A protein surface made of a helix and a strand poses a double chemical problem: a partner must cover nonpolar side chains without leaving polar groups buried and unpaired. Here the surface belongs to an Lrp/AsnC family transcriptional regulator from Streptomyces, and the partner is a 69-residue minibinder. All structures and binding changes are computed, and none is confirmed by measurement.

Target: MDELDTAILRHLQEDARQSNRTIAQKVGIAPSTCLERIRLLRQRGVIRGYHAQVALPALNREVQAMVSVQVRPLNREVVTGFEQSVSRLPEVLSVYTMAGSDDFLVHVTAQDIGHLHAFLLERFTNRREIVSFRTSMIFQHLTNPVLEPLPPTGH

Starting binder: DDDDLKEWIDEKALKIFKQLLKIAKNEDDKDSDFFYTLEAYFPKRNLLVVFEFNKKGKLIKIYIYDLDD

Backbone model:
Amino acid sequence: MDELDTAILRHLQEDARQSNRTIAQKVGIAPSTCLERIRLLRQRGVIRGYHAQVALPALNREVQAMVSVQVRPLNREVVTGFEQSVSRLPEVLSVYTMAGSDDFLVHVTAQDIGHLHAFLLERFTNRREIVSFRTSMIFQHLTNPVLEPLPPTGH
Amino acid sequence: DDDDLKEWIDEKALKIFKQLLKIAKNEDDKDSDFFYTLEAYFPKRNLLVVFEFNKKGKLIKIYIYDLDD
């Protein structure tokens, strides 16, 4: 991926609704070149998609929490089973499979604390593989919408 | 300012704490084994509040840690 692709990706990450012509002008290339570069970035899976970002409160998701989970036995079947079943739940935004004292971090959203508590009771407390879990409230989540390539390691 | 952010977080944590207390007020099973926790940190007050629950979702214990002491 060259500097031209990096510049195109930067502008797309800033606002993916910009026209191809606008991006081409900002980068200093012909619109046909810009279009072909974007097509190749999509074909190679570098651009994984275009999605609206929606404010969670607008979706009645007023509470966020991180659920730290330990499971036993720790094997592929248990890990994969937990990941697949939990990641499909509508309250779950993401699942992180960990190398550490916890086996998973589960990012959960809910209407309020009462819903969060009921969700944990219904979906976590009855799972035989769970040894225990700890739920920490999330009050703020900041992200970087525009990412540059990090420098290459080792020449 | 860092104090403004801490105050905002404390306000949200206080709302959660009050709601959890309402849930806990309706539960009366203190002799059960611990299974999971819900916790919130109050950065302005420097307090950590931890609610412990059993497998039935009954509140067992509340810990309040004053992290200044």

Residues numbered above 100 below are the target's, and the rest are the binder's. The starting design, which has no reliable modeled pose, is the first running best.

The first mutant is p.Leu5Glu + p.Ile16Val + p.Tyr36Phe, and the prediction is that binding is up. A defined complex appears. In the binder's first helix, Glu5 hydrogen-bonds to the target's Gln140, while Val16 rests against Ile113, Met137 and Phe139. On the first strand, Phe36 meets His117, Leu120, Thr125 and Phe133. Dropping a hydroxyl may suit this largely nonpolar patch, but the three replacements share the credit. This becomes the running best.

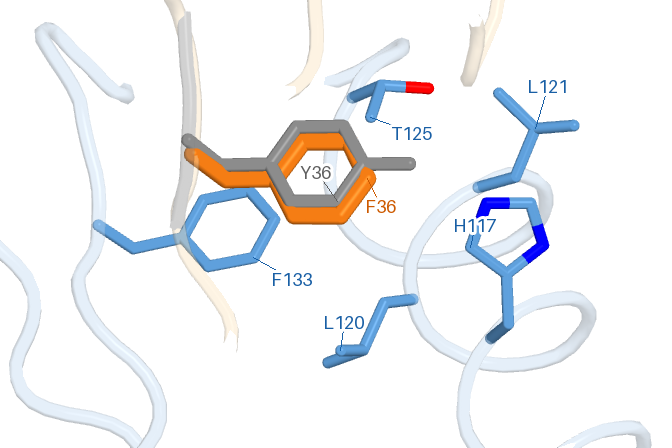
Replacement p.Tyr36Phe beside His117, Leu120, Leu121, Thr125 and Phe133, with the old side chain gray, the new one orange and target residues blue. These views use one predicted model apiece and draw its polar contacts as dashes; some don't hold up in repeat predictions, and the text doesn't count them.

Taken together, p.Leu20Asp + p.Tyr41Asp appear to disfavor binding strongly in the model. Helical Leu20 lies against the target's Ile113, and Tyr41 on the strand grazes Phe139. With two aspartates, no dependable pose remains, plausibly because carboxylates are costly to bury against nonpolar groups. The pair is discarded.

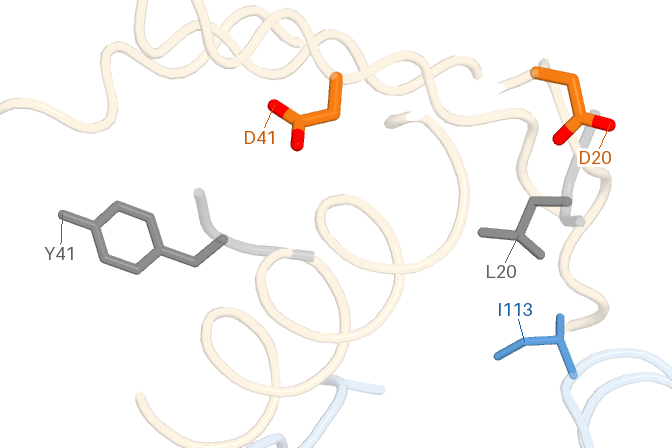
Replacements p.Leu20Asp + p.Tyr41Asp, laid onto the earlier design's pose, with target Ile113.

The p.Val16Ser variant is predicted to leave the binder about as able to bind. Serine keeps Ile113 but gives up Met137 and Phe139, and Ile23 loses Ile113. New contacts from Glu39 to Ser136 and from Ala40 to Met137 may compensate. Val16 stays.

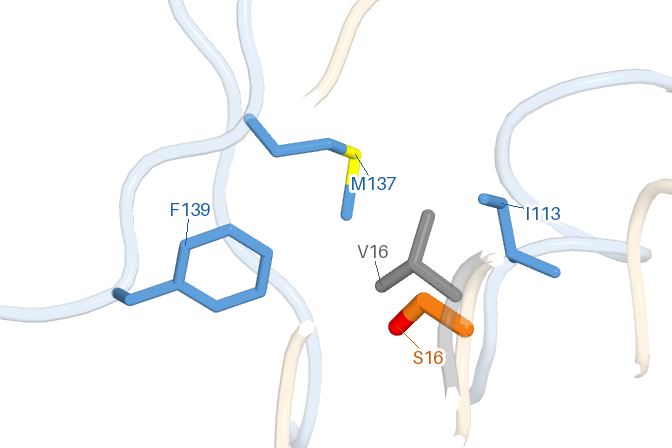
Replacement p.Val16Ser with target Ile113, Met137 and Phe139.

Modeled next is p.Phe36Trp, which appears to leave binding essentially unaffected. The indole touches the same four target residues as the phenyl ring, so the patch seems to accept a larger aromatic without rewarding it. Phe36 stays.

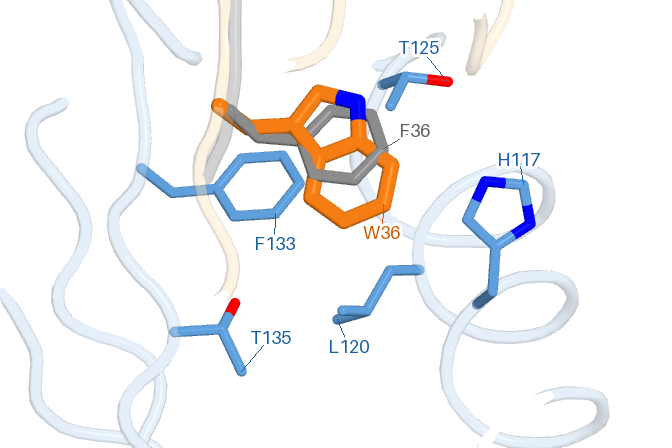
Replacement p.Phe36Trp with target His117, Leu120, Thr125, Phe133 and Thr135.

For p.Leu38Ile, predicted binding is up. This strand residue keeps Leu120 and Thr135 and trades Leu116 for Met137. Leu20 also gains His117, Glu39 gains Ser136, and Ala40 gains Met137. Side chains branched at the beta carbon favor extended backbones, so isoleucine may seat the strand better. It joins the running best.

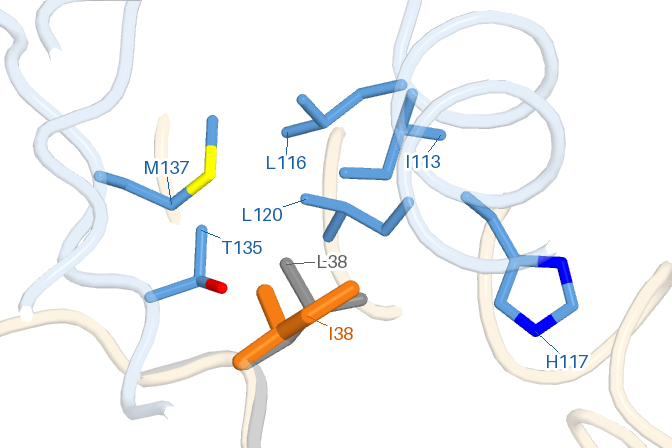
Replacement p.Leu38Ile with target Ile113, Leu116, His117, Leu120, Thr135 and Met137.

On its own, p.Thr37Tyr is computed to disfavor binding. Both residues pair their backbone with the target's Phe133 and Thr135, but threonine makes a further hydrogen bond to Thr135. Tyrosine loses that bond and leans on Arg134, while Trp8 gains Gln140 and Leu20 loses His117. The added packing apparently does not repay these losses, and Thr37 stays.

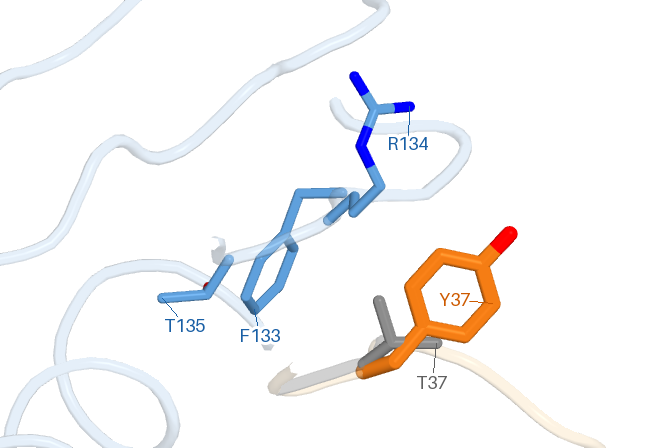
Replacement p.Thr37Tyr with target Phe133, Arg134 and Thr135.

The p.Gln19His + p.Phe35Tyr + p.Phe36Asp + p.Phe53Tyr mutant is expected to be far less able to bind. In the running best, Gln19 touches Ile113, Phe35 and Phe36 cover Thr125 and Phe133, and Phe53 on the second strand meets His117. The mutant has no settled pose and is dropped. A charge at position 36, next to Leu120, is a reasonable suspect, though it is not isolated.

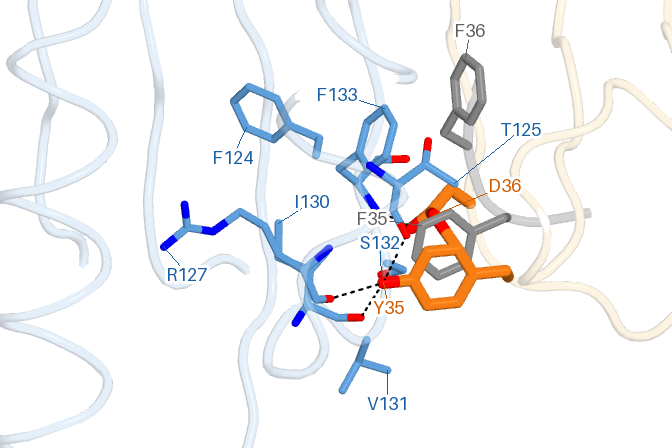
Replacements p.Phe35Tyr + p.Phe36Asp near target Thr125, Ile130, Val131 and Phe133.

Modeling p.Lys25Glu + p.Asp33Glu suggests enhanced binding. Neither loop position holds a lasting target contact before or after. Elsewhere, Phe35 gains Val131 and Leu20 loses His117, which does not clearly explain the result. Both glutamates are carried forward.

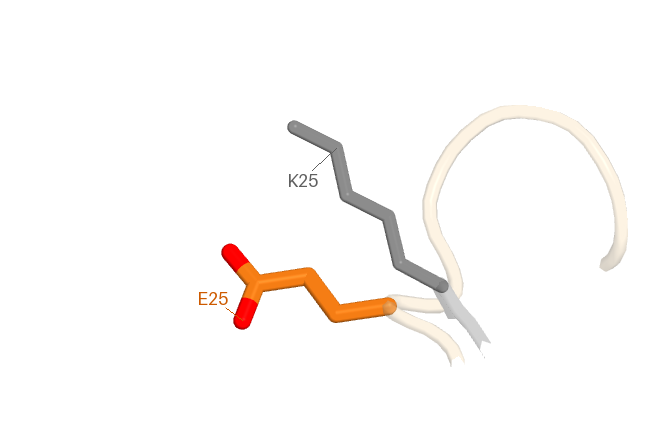
Replacement p.Lys25Glu, with no target residue close enough to be drawn.

The computed call for p.Trp8Glu is that binding is up. The helical tryptophan only brushes Phe139 and Gln140, and glutamate makes no persistent contact. Leu20 regains His117, although Glu39 loses a salt bridge to Arg134. A charged residue may suit this marginal position better than a poorly buried ring. Glu8 is kept.

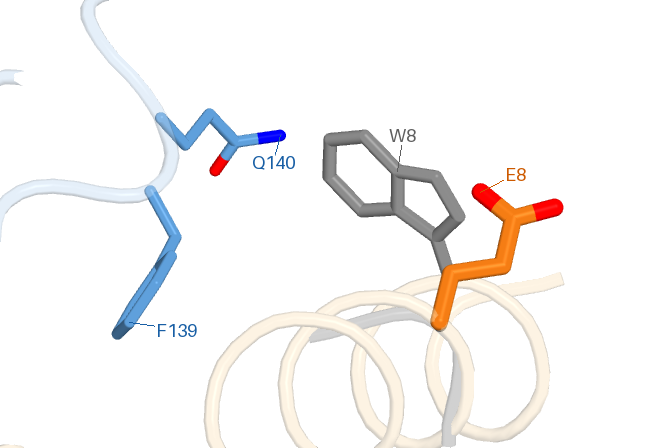
Replacement p.Trp8Glu with target Phe139 and Gln140.

In combination, p.Lys12Tyr + p.Ala13Ile + p.Glu39Val are predicted to disfavor binding severely. Lys12 and Ala13 lie against the target's Phe139, while Glu39 touches Arg134 and Ser136 and pairs its backbone with Thr135 and Met137. No reliable pose survives. Crowding near Phe139 or loss of the acid beside Arg134 could be responsible, and none of the three is kept.

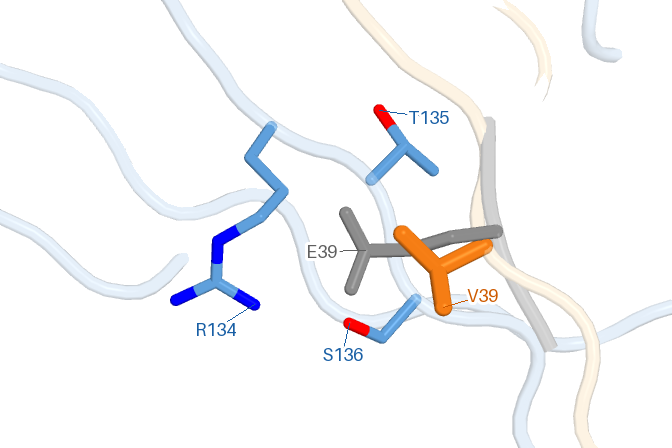
Replacement p.Glu39Val with target Arg134, Thr135 and Ser136.

The p.Lys12Glu + p.Val16Ser + p.Phe35Lys + p.Ile38Phe variant is expected to be much less able to bind. It lacks a dependable pose and is set aside. Ser16 was tolerated alone in an earlier background, so suspicion falls on the others. Lys35 puts a charge where a ring covers Thr125, Ile130, Val131 and Phe133, Phe38 may crowd Leu120 and Met137, and Glu12 reverses a charge beside Phe139.

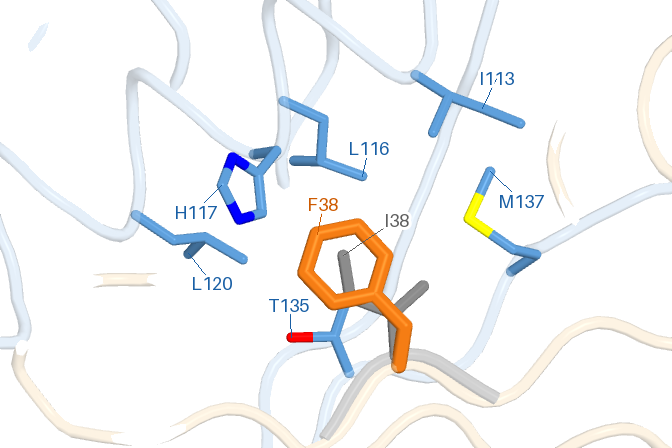
Replacement p.Ile38Phe with target Ile113, Leu116, His117, Leu120, Thr135 and Met137.

The next model carries p.Ala13Trp + p.Lys56Val, which appear to impair binding. Tryptophan reaches beyond Phe139 to Met137 and Ile138, and Glu39 bonds to Arg134 and Ser136. However, Lys12 loses Phe139, Ile23 loses Gly114 and Ile38 loses His117. Loop position 56 merely skims Leu121 either way, suggesting that bulk at 13 shifts the helix. The running best stands.

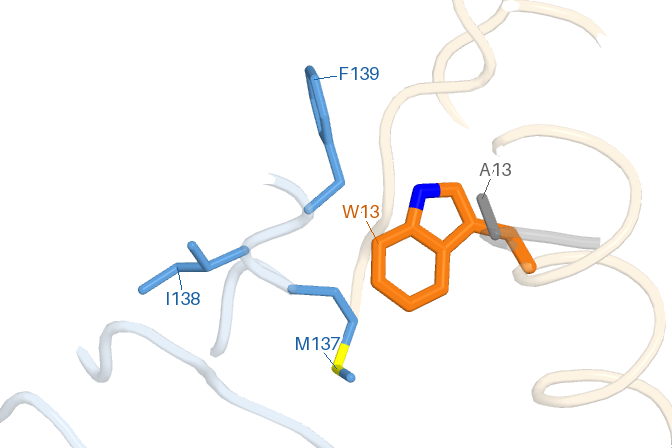
Replacement p.Ala13Trp with target Met137, Ile138 and Phe139.

For p.Val16Asn + p.Leu20Val + p.Phe36Arg + p.Gly57Phe, predicted binding is sharply down. The mutant has no trustworthy pose and is rejected. It alters two helix contacts with Ile113, places a charge against Leu120 and Phe133, and adds a ring to the third-strand glycine whose backbone bonds to His117. Any of these could contribute.

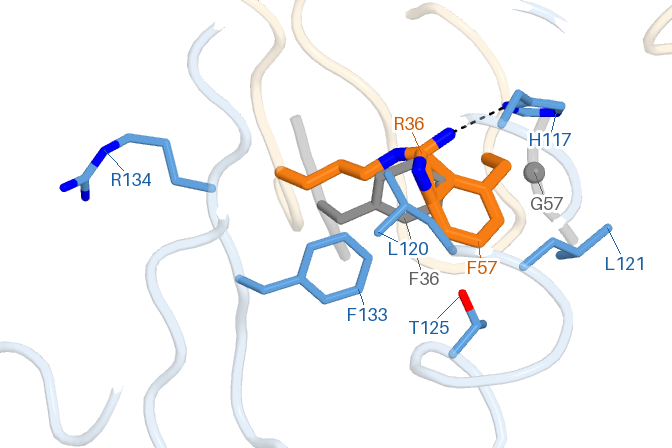
Replacements p.Phe36Arg + p.Gly57Phe near target His117, Leu120, Thr125 and Phe133.

As a pair, p.Ala13Glu + p.Lys56Gln are computed to disfavor binding strongly. Glu13 still touches Phe139, and position 56 stays peripheral. Val16 gains Met137, and Gln19 and Ile23 make new contacts with Ile113, but Ile9 loses Phe139, Leu20 loses His117 and Ile23 loses Gly114. A larger, charged group against the target's ring probably unsettles the helix, though Gln56 is not tested separately. Neither is kept.

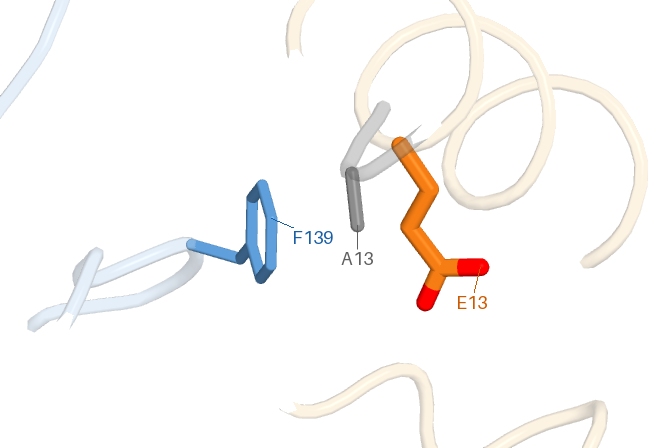
Replacement p.Ala13Glu with target Phe139.

The p.Asp1Ser + p.Phe17Leu + p.Arg45Ser + p.Asn54Thr mutant is predicted to be better able to bind. Helical Phe17 has only a glancing contact with Met137, which leucine gives up, and the other three positions never engage the target steadily. Ile23 gains His117 as Ile38 loses it, and Lys55 gains Thr125. The benefit seems indirect and cannot be assigned to one replacement. All four are carried forward.

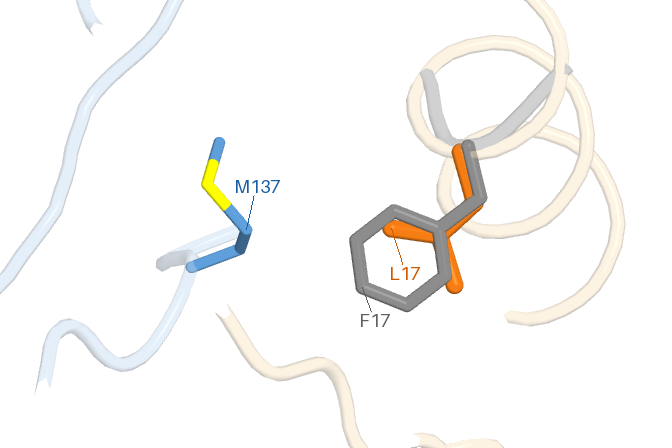
Replacement p.Phe17Leu with target Met137.

When p.Gln19Arg + p.Phe36Leu + p.Phe53Tyr is modeled, it appears to impair binding greatly. No firm pose remains. Arginine brings charge beside Ile113, leucine removes the ring against Leu120 and Phe133, and tyrosine adds a hydroxyl near His117. Their effects cannot be separated, and the running best stands.

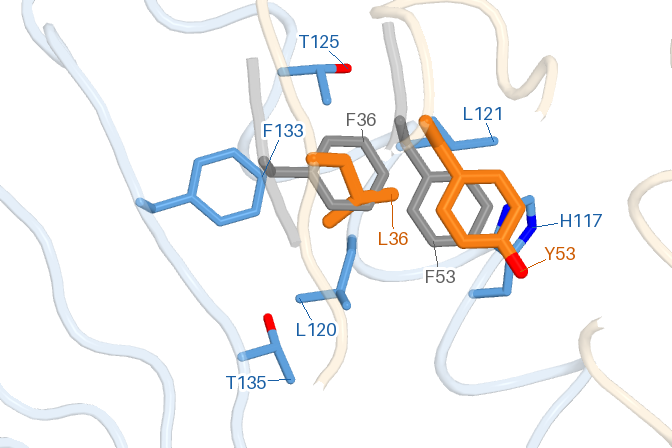
Replacements p.Phe36Leu + p.Phe53Tyr near target His117, Leu120, Thr125 and Phe133.

The best design overall is the one completed by p.Asp1Ser + p.Phe17Leu + p.Arg45Ser + p.Asn54Thr. It has a confidently modeled interface and is predicted to bind far better than the start.

Final binder: SDDDEKEEIDEKALKVLKQLLKIAENEDDKDSEFFFTIEAYFPKSNLLVVFEFTKKGKLIKIYIYDLDD

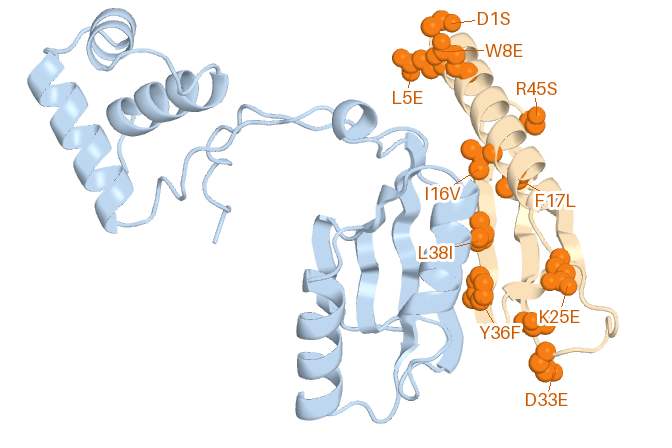
The final complex, with the target pale blue, the binder pale orange and side chains that differ from the start as orange spheres.

For this target, the predictions favor a binder strand whose residues 35, 37 and 39 pair their backbone with Phe133, Thr135 and Met137. That strand fares best with phenylalanine at 35, phenylalanine or tryptophan at 36, threonine at 37 and isoleucine at 38, with Glu39 beside Arg134. On the binder's helix, Ile9, Lys12 and a small Ala13 surround Phe139, while Val16, Gln19, Leu20 and Ile23 cover Ile113, Gly114 and His117, with some latitude at 16. Phe53 and the backbone of Gly57 also engage His117, and Lys55 holds Thr125.

Glutamate is favored at the marginal position 8. The predictions argue against tyrosine at 37 and, on the evidence of combined replacements only, against bulk or charge at 13 and charge at 20, 35 or 36.